# Swapping side chains on a nanobody against an outer membrane lipoprotein

The surface this nanobody covers is a stretch of beta strands and their connecting loops on an outer membrane lipoprotein from Phyllobacteriaceae. The strands offer phenylalanines, valines and several small side chains, while the loops mix hydrophobic residues with polar and charged ones.

Target sequence: MTIMRNVLAMAASAAMVAGCVAAGPGGGPVANASSPFDGEWMSTDGVAISRFSGGVFETIATDTGNKLADGNYHLVDARTASITVRSLIRQTTSSVNCALVAPTQLNCTSSTGQQFVLTRRARA

Starting nanobody: EVQLVESGGGLVQPGRSLTLSCAASGFTISYYRMGWYRQAPGKQRELVAAILGSIIKYADSVKGRFTISRDNAKNSIYLQMNSLRPEDTALYYCAAKEYPTAETYWGQGTQVTVSS

Predicted starting complex, target first:
Amino acid sequence: MTIMRNVLAMAASAAMVAGCVAAGPGGGPVANASSPFDGEWMSTDGVAISRFSGGVFETIATDTGNKLADGNYHLVDARTASITVRSLIRQTTSSVNCALVAPTQLNCTSSTGQQFVLTRRARA
Amino acid sequence: EVQLVESGGGLVQPGRSLTLSCAASGFTISYYRMGWYRQAPGKQRELVAAILGSIIKYADSVKGRFTISRDNAKNSIYLQMNSLRPEDTALYYCAAKEYPTAETYWGQGTQVTVSS
């Protein structure tokens, strides 16, 4: 009797306290990471668009859509994202922090200290 | 190793033409904003022309006189400089800008001198 209870307790898998893993693993809608960073952001020179979506970051050329960079991000707080971006030329990664300083503006700093601004792309 | 090698600079008379070349190695130029910058003695470096995909930008002072072009097969960019003026005298740099970080890679420069 007690033994069967212990087996069930083991099967209750404290590891599966991540029963917040509602998940159909794979495929389904990603229910996390809706944020003020979501969407498309333009470089100030107008030639590149960066996208934040569901923990995925990418940068594309505005006119061709060709990928310029990719990576991942997470929120450090409500107004700060930490981005890991892969250089497609050197096959290395770098860190970028972006601060949401207005609904339409990100101020970003790379791990090398380069500062750049992204502006939210206007929607038609 | 990432390298940008400029060539084609020299001494020319006002009103004449000159073509600058920049050969890139260690990376594919189509993924970068390629550009020409110049720096005259005692002045800050300034953008002359830049190209990424079909988007081209010129400084106001060179519009209609200078043309940037790209040859992906040769992994090179060019600057055709027409109607040269003494104020175009500068050290001209090839540059590649990476996105999103705006990291910039510079060549060593090629001197253009426009003088009688």

Every structure and outcome here is computed rather than measured. Residues are numbered sequentially along each chain, not by an antibody scheme. Each step makes one or two swaps in the template, the best binder so far.

## Glu98Asp

What happens when an acid in CDR3, the third binding loop, gets shorter? Glu98Asp is predicted to be damaging. Glutamate forms a hydrogen bond with target Ser87 and a salt bridge with target Arg90, and aspartate keeps only the bridge. A backbone hydrogen bond between binder Ser54 and target Asp63 also disappears. These losses may explain the cost in this template.

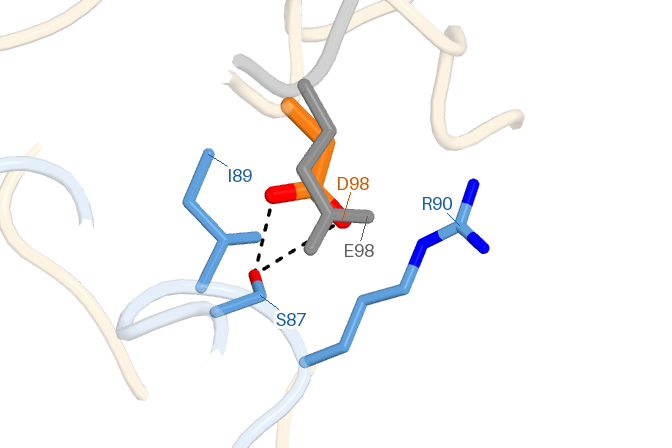
Glu98Asp beside target Ser87, Ile89 and Arg90, with the old side chain gray, the new one orange and target residues blue. Here and below, any dashes link polar atoms that lie close in one sampled model; only those that persist from model to model count as bonds in the text.

## Glu103Leu

Can another CDR3 acid turn hydrophobic? Glu103Leu is predicted to be tolerated. A hydrogen bond to target Thr112 gives way to a glancing contact with target Gln114, suggesting that the bond is dispensable. With nothing gained, the template stays.

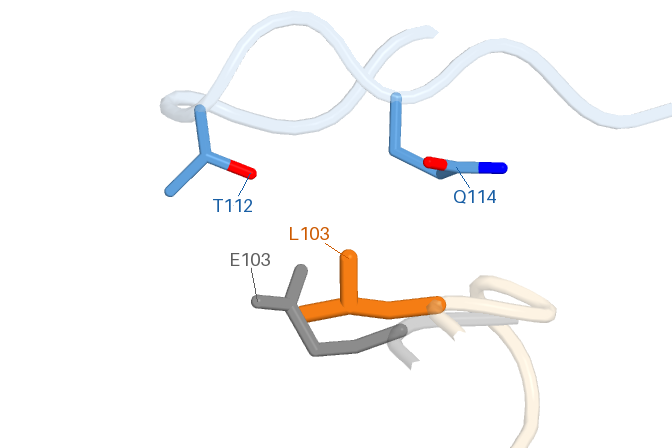
Glu103Leu near target Thr112 and Gln114.

## Pro100Thr

How does threonine fare in place of the CDR3 proline? Pro100Thr is predicted to be severely damaging. Proline rests against Phe57, Thr59 and Phe116 on the target's strands, where its nonpolar ring plausibly suits the aromatic surface. The threonine variant cannot be placed reliably, so its contacts are unknown.

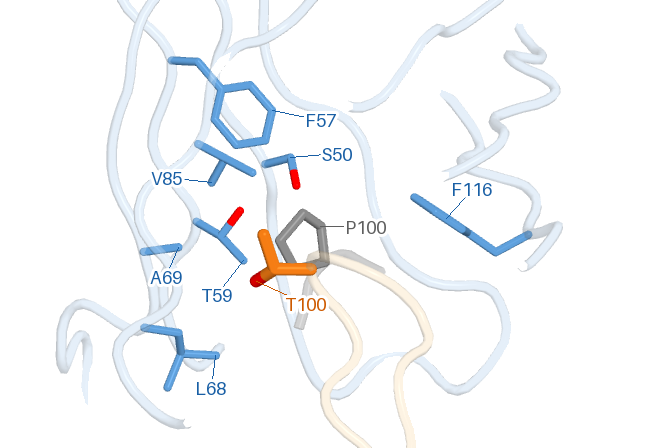
Pro100Thr with target Phe57, Thr59 and Phe116.

## Tyr31Met + Thr104Tyr

What if CDR1 loses a tyrosine and CDR3 gains one? Tyr31Met + Thr104Tyr is predicted to be tolerated, and the template is unchanged. Either residue at binder position 31 only grazes the target around Leu68. Binder Tyr104 adds a backbone hydrogen bond to target Arg90, where threonine had no lasting contact, while binder Arg33 loses its packing against target Asp45.

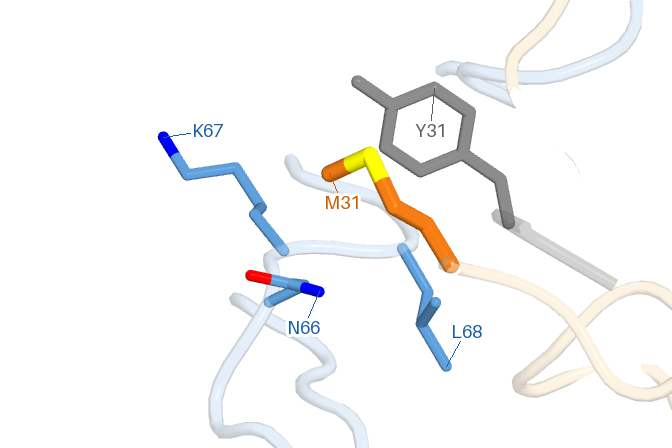
Tyr31Met near target Asn66, Lys67 and Leu68.

## Tyr32Met + Pro100Gly

Can two rings give way to flexible residues? Tyr32Met + Pro100Gly is predicted to be highly damaging. Methionine keeps the tyrosine's contact with target Ile89, but glycine merely skims the patch that proline covered. Lost packing and a looser loop are likely causes, although neither swap is tested alone.

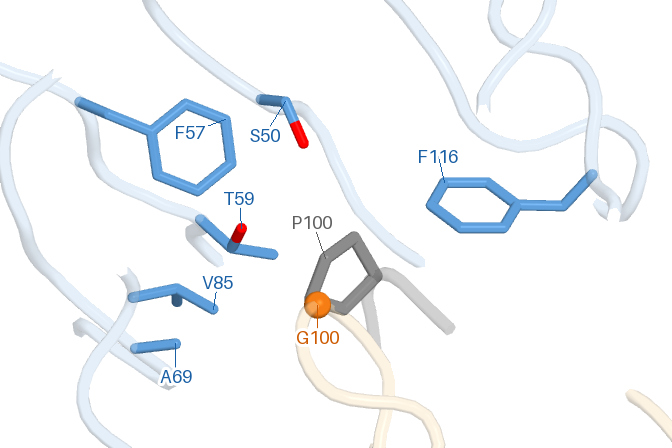
Pro100Gly facing target Phe57, Thr59, Val85 and Phe116.

## Tyr31Asp

What does a small acid do at position 31? Tyr31Asp is predicted to be advantageous and enters the template. Where tyrosine brushed the surface, aspartate sits against target Ala61 and Asn66 and hydrogen-bonds to target Thr64 and Asn66. Its carboxylate suits their hydroxyl and amide donors, apparently outweighing losses that include the salt bridge from binder Arg33 to target Asp45.

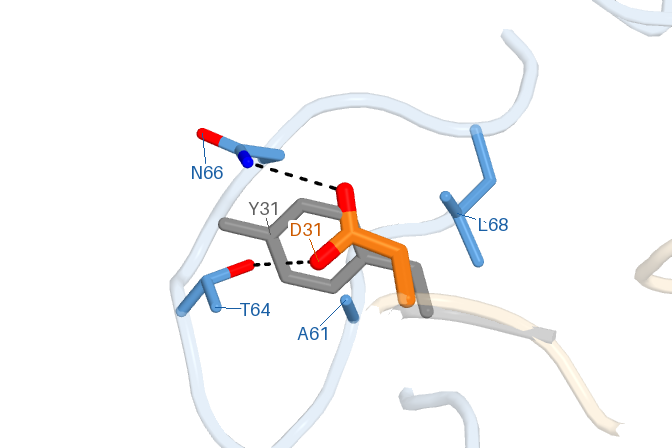
Tyr31Asp among target Ala61, Thr64 and Asn66, with the old binder laid onto the new pose.

## Leu52Phe + Ala102Gly

How about more bulk in CDR2 and less in CDR3? Leu52Phe + Ala102Gly is predicted to be advantageous, so both swaps carry forward. Phenylalanine lies against target Val47 as leucine did. Glycine retains alanine's faint contact with target Gln114 but drops the one with target Phe116. These small differences do not explain the gain or show which swap supplies it.

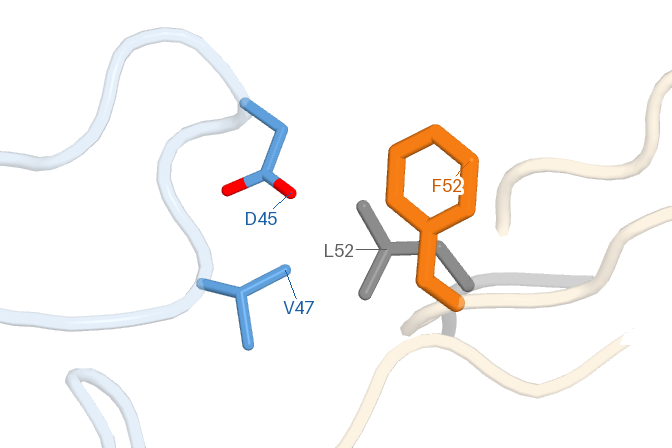
Leu52Phe beside target Asp45 and Val47.

## Ile55Arg

Does a positive charge in CDR2 matter? Ile55Arg is predicted to be tolerated, but is not kept at this step. Isoleucine has no consistent target contact in this template, and arginine only brushes target Asp45, Gly46 and Val47, forming no salt bridge.

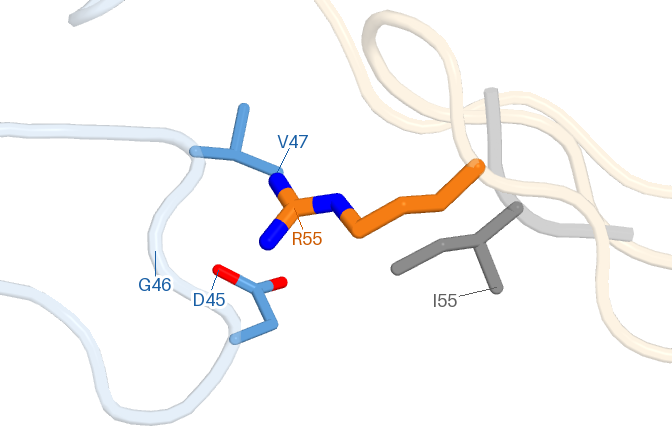
Ile55Arg near target Asp45, Gly46 and Val47.

## Asp31Tyr

What if tyrosine returns to position 31? The reversal, Asp31Tyr, is predicted to be damaging. Tyrosine leans on target Asn66 and Leu68, and binder Arg33 regains its salt bridge, but the hydrogen bonds to target Thor64 and Asn66 vanish. This loop seems to reward polar pairing over bulk.

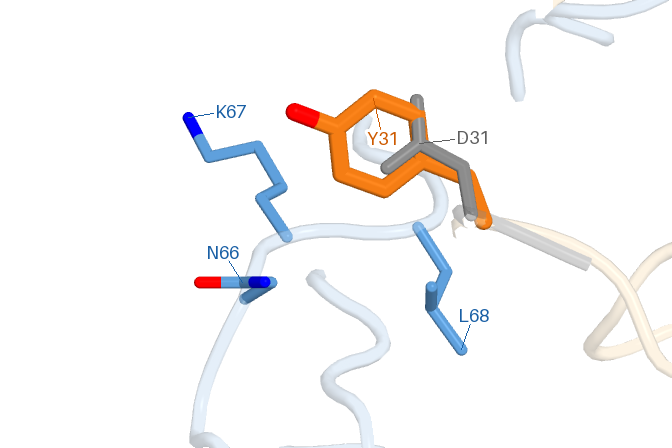
Asp31Tyr by target Asn66, Lys67 and Leu68, with the old binder laid onto the new pose.

## Gly26Met + Glu98Tyr

Is there room for larger residues at positions 26 and 98? Gly26Met + Glu98Tyr is predicted to be strongly damaging. Methionine just reaches target Arg90 from a position that had no regular contact. Tyrosine hydrogen-bonds to the target's Ser87 and Leu68 backbone but gives up glutamate's salt bridge to Arg90. The binder shifts, and its Val2 and Phe27 leave target Ile89. The missing charge may contribute, though either swap could be responsible.

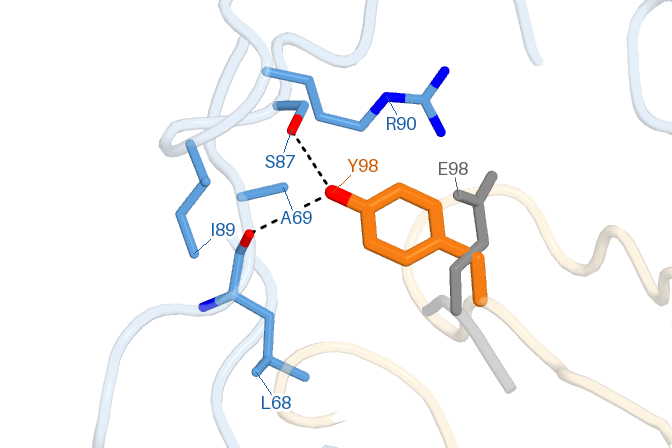
Glu98Tyr with target Leu68, Ser87, Ile89 and Arg90.

## Tyr99Met

Can methionine stand in for the tyrosine next to the proline? Tyr99Met is predicted to be very damaging. It preserves packing with target Val47, Ala48 and Leu68 but loses target Ser43 and Asp45, including the hydrogen bond to the latter. The site appears to need both a hydrophobic body and a polar tip.

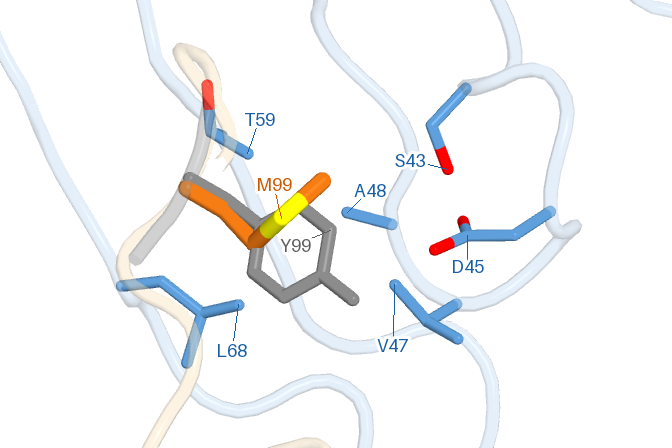
Tyr99Met among target Ser43, Asp45, Val47, Ala48 and Leu68.

## Arg33Phe

What comes of trading a CDR1 charge for an aromatic ring? Arg33Phe is predicted to be severely damaging. Arginine only grazes target Asp45 and Val47 here, whereas phenylalanine settles against Val47. However, binder Asp31 loses its contacts with target Ala61 and Thr64, and binder Glu103 loses its bond to target Thr112, so the harm may be indirect.

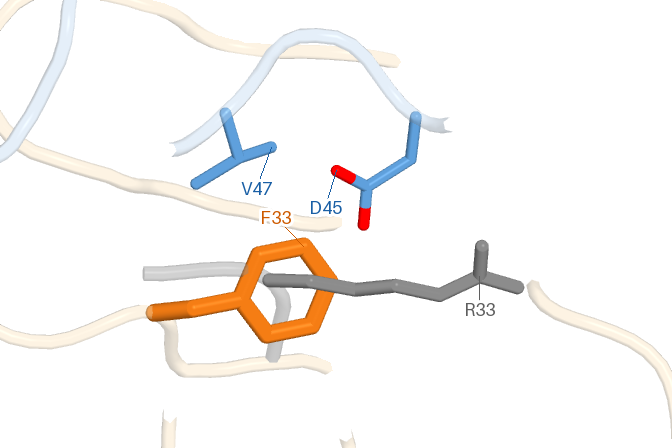
Arg33Phe beside target Asp45 and Val47.

## Pro100Val

Would a nonpolar residue of similar size serve at position 100? Pro100Val is predicted to be highly damaging. Proline lies against target Phe57 and Phe116, while the valine variant yields no trustworthy complex. Hydrophobicity alone seems insufficient, which points to proline's shape or its restraint on the backbone.

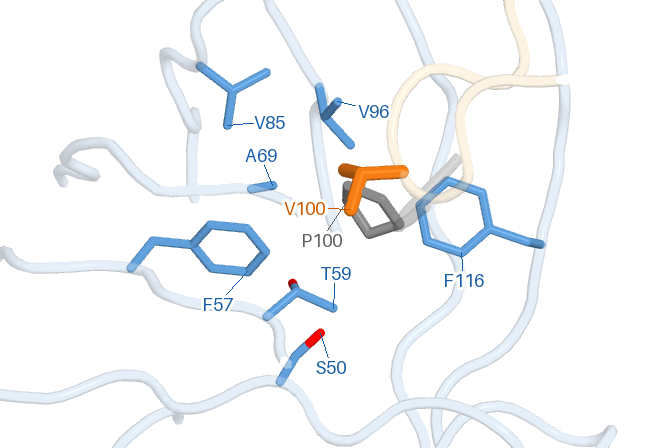
Pro100Val facing target Phe57, Val85, Val96 and Phe116.

## Ile55Arg + Glu98Asp

How do two earlier swaps behave together in the current template? Ile55Arg + Glu98Asp is predicted to be advantageous, and both are adopted. Arginine adds only a light touch on target Asp45. Aspartate sheds glutamate's packing against target Ile89 and Arg90, but this time keeps both the Ser87 hydrogen bond and the Arg90 salt bridge. That may be why the earlier penalty is absent, though it does not explain the gain.

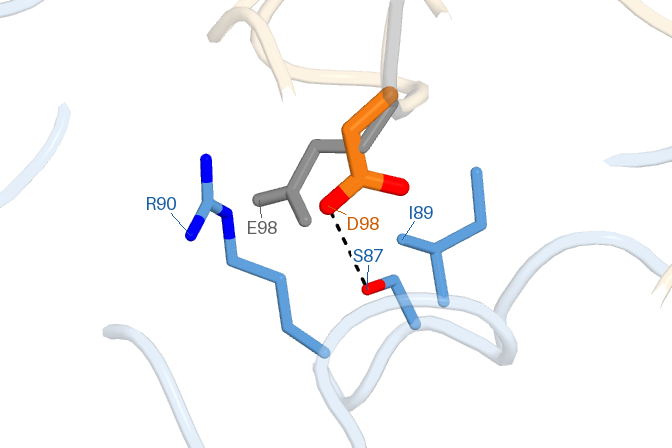
Glu98Asp with target Ser87, Ile89 and Arg90.

## Lys57Glu + Asp98Glu

What about glutamate at both 57 and 98? Lys57Glu + Asp98Glu is predicted to be tolerated, leaving the template as it is. Neither residue at binder position 57 holds a contact with the target. Binder Glu98 keeps both polar links and recovers its packing against target Ile89 and Arg90, so either acid seems workable here.

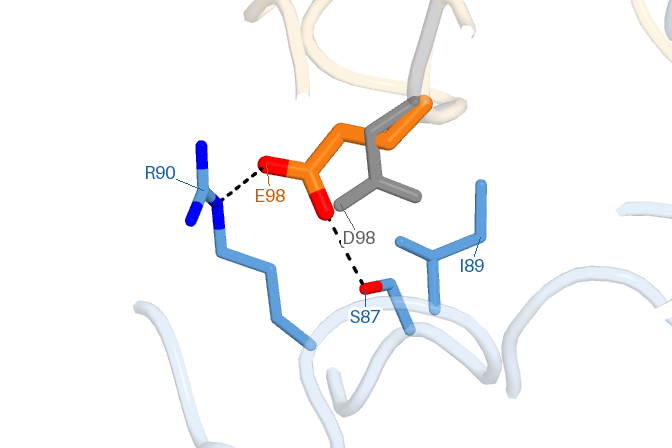
Asp98Glu beside target Ser87, Ile89 and Arg90.

## Asp31Thr + Tyr32Phe

What follows when two CDR1 neighbours become less polar? Asp31Thr + Tyr32Phe is predicted to be strongly damaging. The binder repositions, and its residue 31 leaves target Ala61, Thr64 and Asn66 for Ile89. Binder residue 32 comes off target Leu68 and Ile89 and scarcely reaches Arg90. The salt bridge from binder Lys97 to target Asp45 also breaks. Losing the aspartate's hydrogen bonds is a plausible cause, but the two swaps cannot be separated.

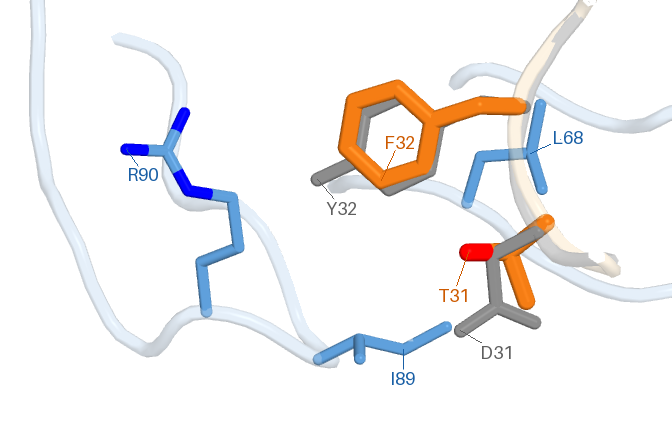
Asp31Thr + Tyr32Phe near target Leu68, Ile89 and Arg90, with the old binder laid onto the new pose.

## Tyr31Asp + Leu52Phe + Ile55Arg + Glu98Asp + Ala102Gly

The best design carries these five swaps. Its interface is modelled with confidence, and it is predicted to be a large improvement on the start.

Final nanobody: EVQLVESGGGLVQPGRSLTLSCAASGFTISDYRMGWYRQAPGKQRELVAAIFGSRIKYADSVKGRFTISRDNAKNSIYLQMNSLRPEDTALYYCAAKDYPTGETYWGQGTQVTVSS

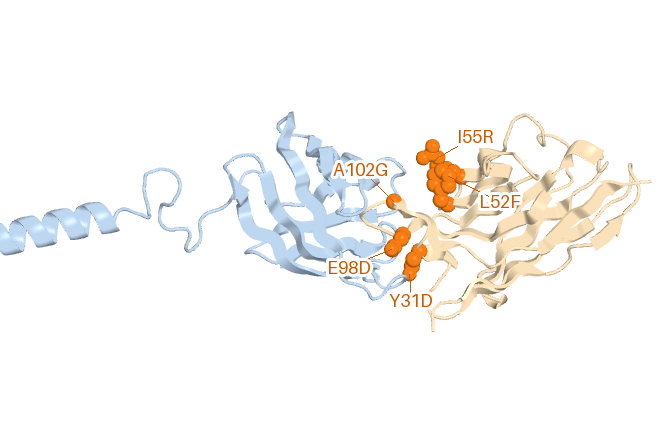
The final complex, with the target pale blue, the binder pale orange and side chains that differ from the start as orange spheres.

## What this target wants

The predictions favor a binder built around three consecutive CDR3 residues. An acid at 98 pairs with target Ser87 and Arg90, its preferred length depending on the rest of the binder. Tyrosine at 99 covers target Val47, Ala48 and Leu68 while bonding to Asp45. Proline at 100 meets target Phe57 and Phe116.

Around that core, they favor aspartate at 31 for target Thr64 and Asn66. In the best model, binder Val2, Phe27, Tyr32 and Tyr105 gather around target Ile89, binder Phe52 covers target Val47, and binder Lys97 pairs with target Asp45.

Binder positions 57, 103 and 104 look more permissive. The predictions argue against replacing Pro100 or Tyr99, putting phenylalanine at 33, or giving up the acid at 31 and probably the one at 98.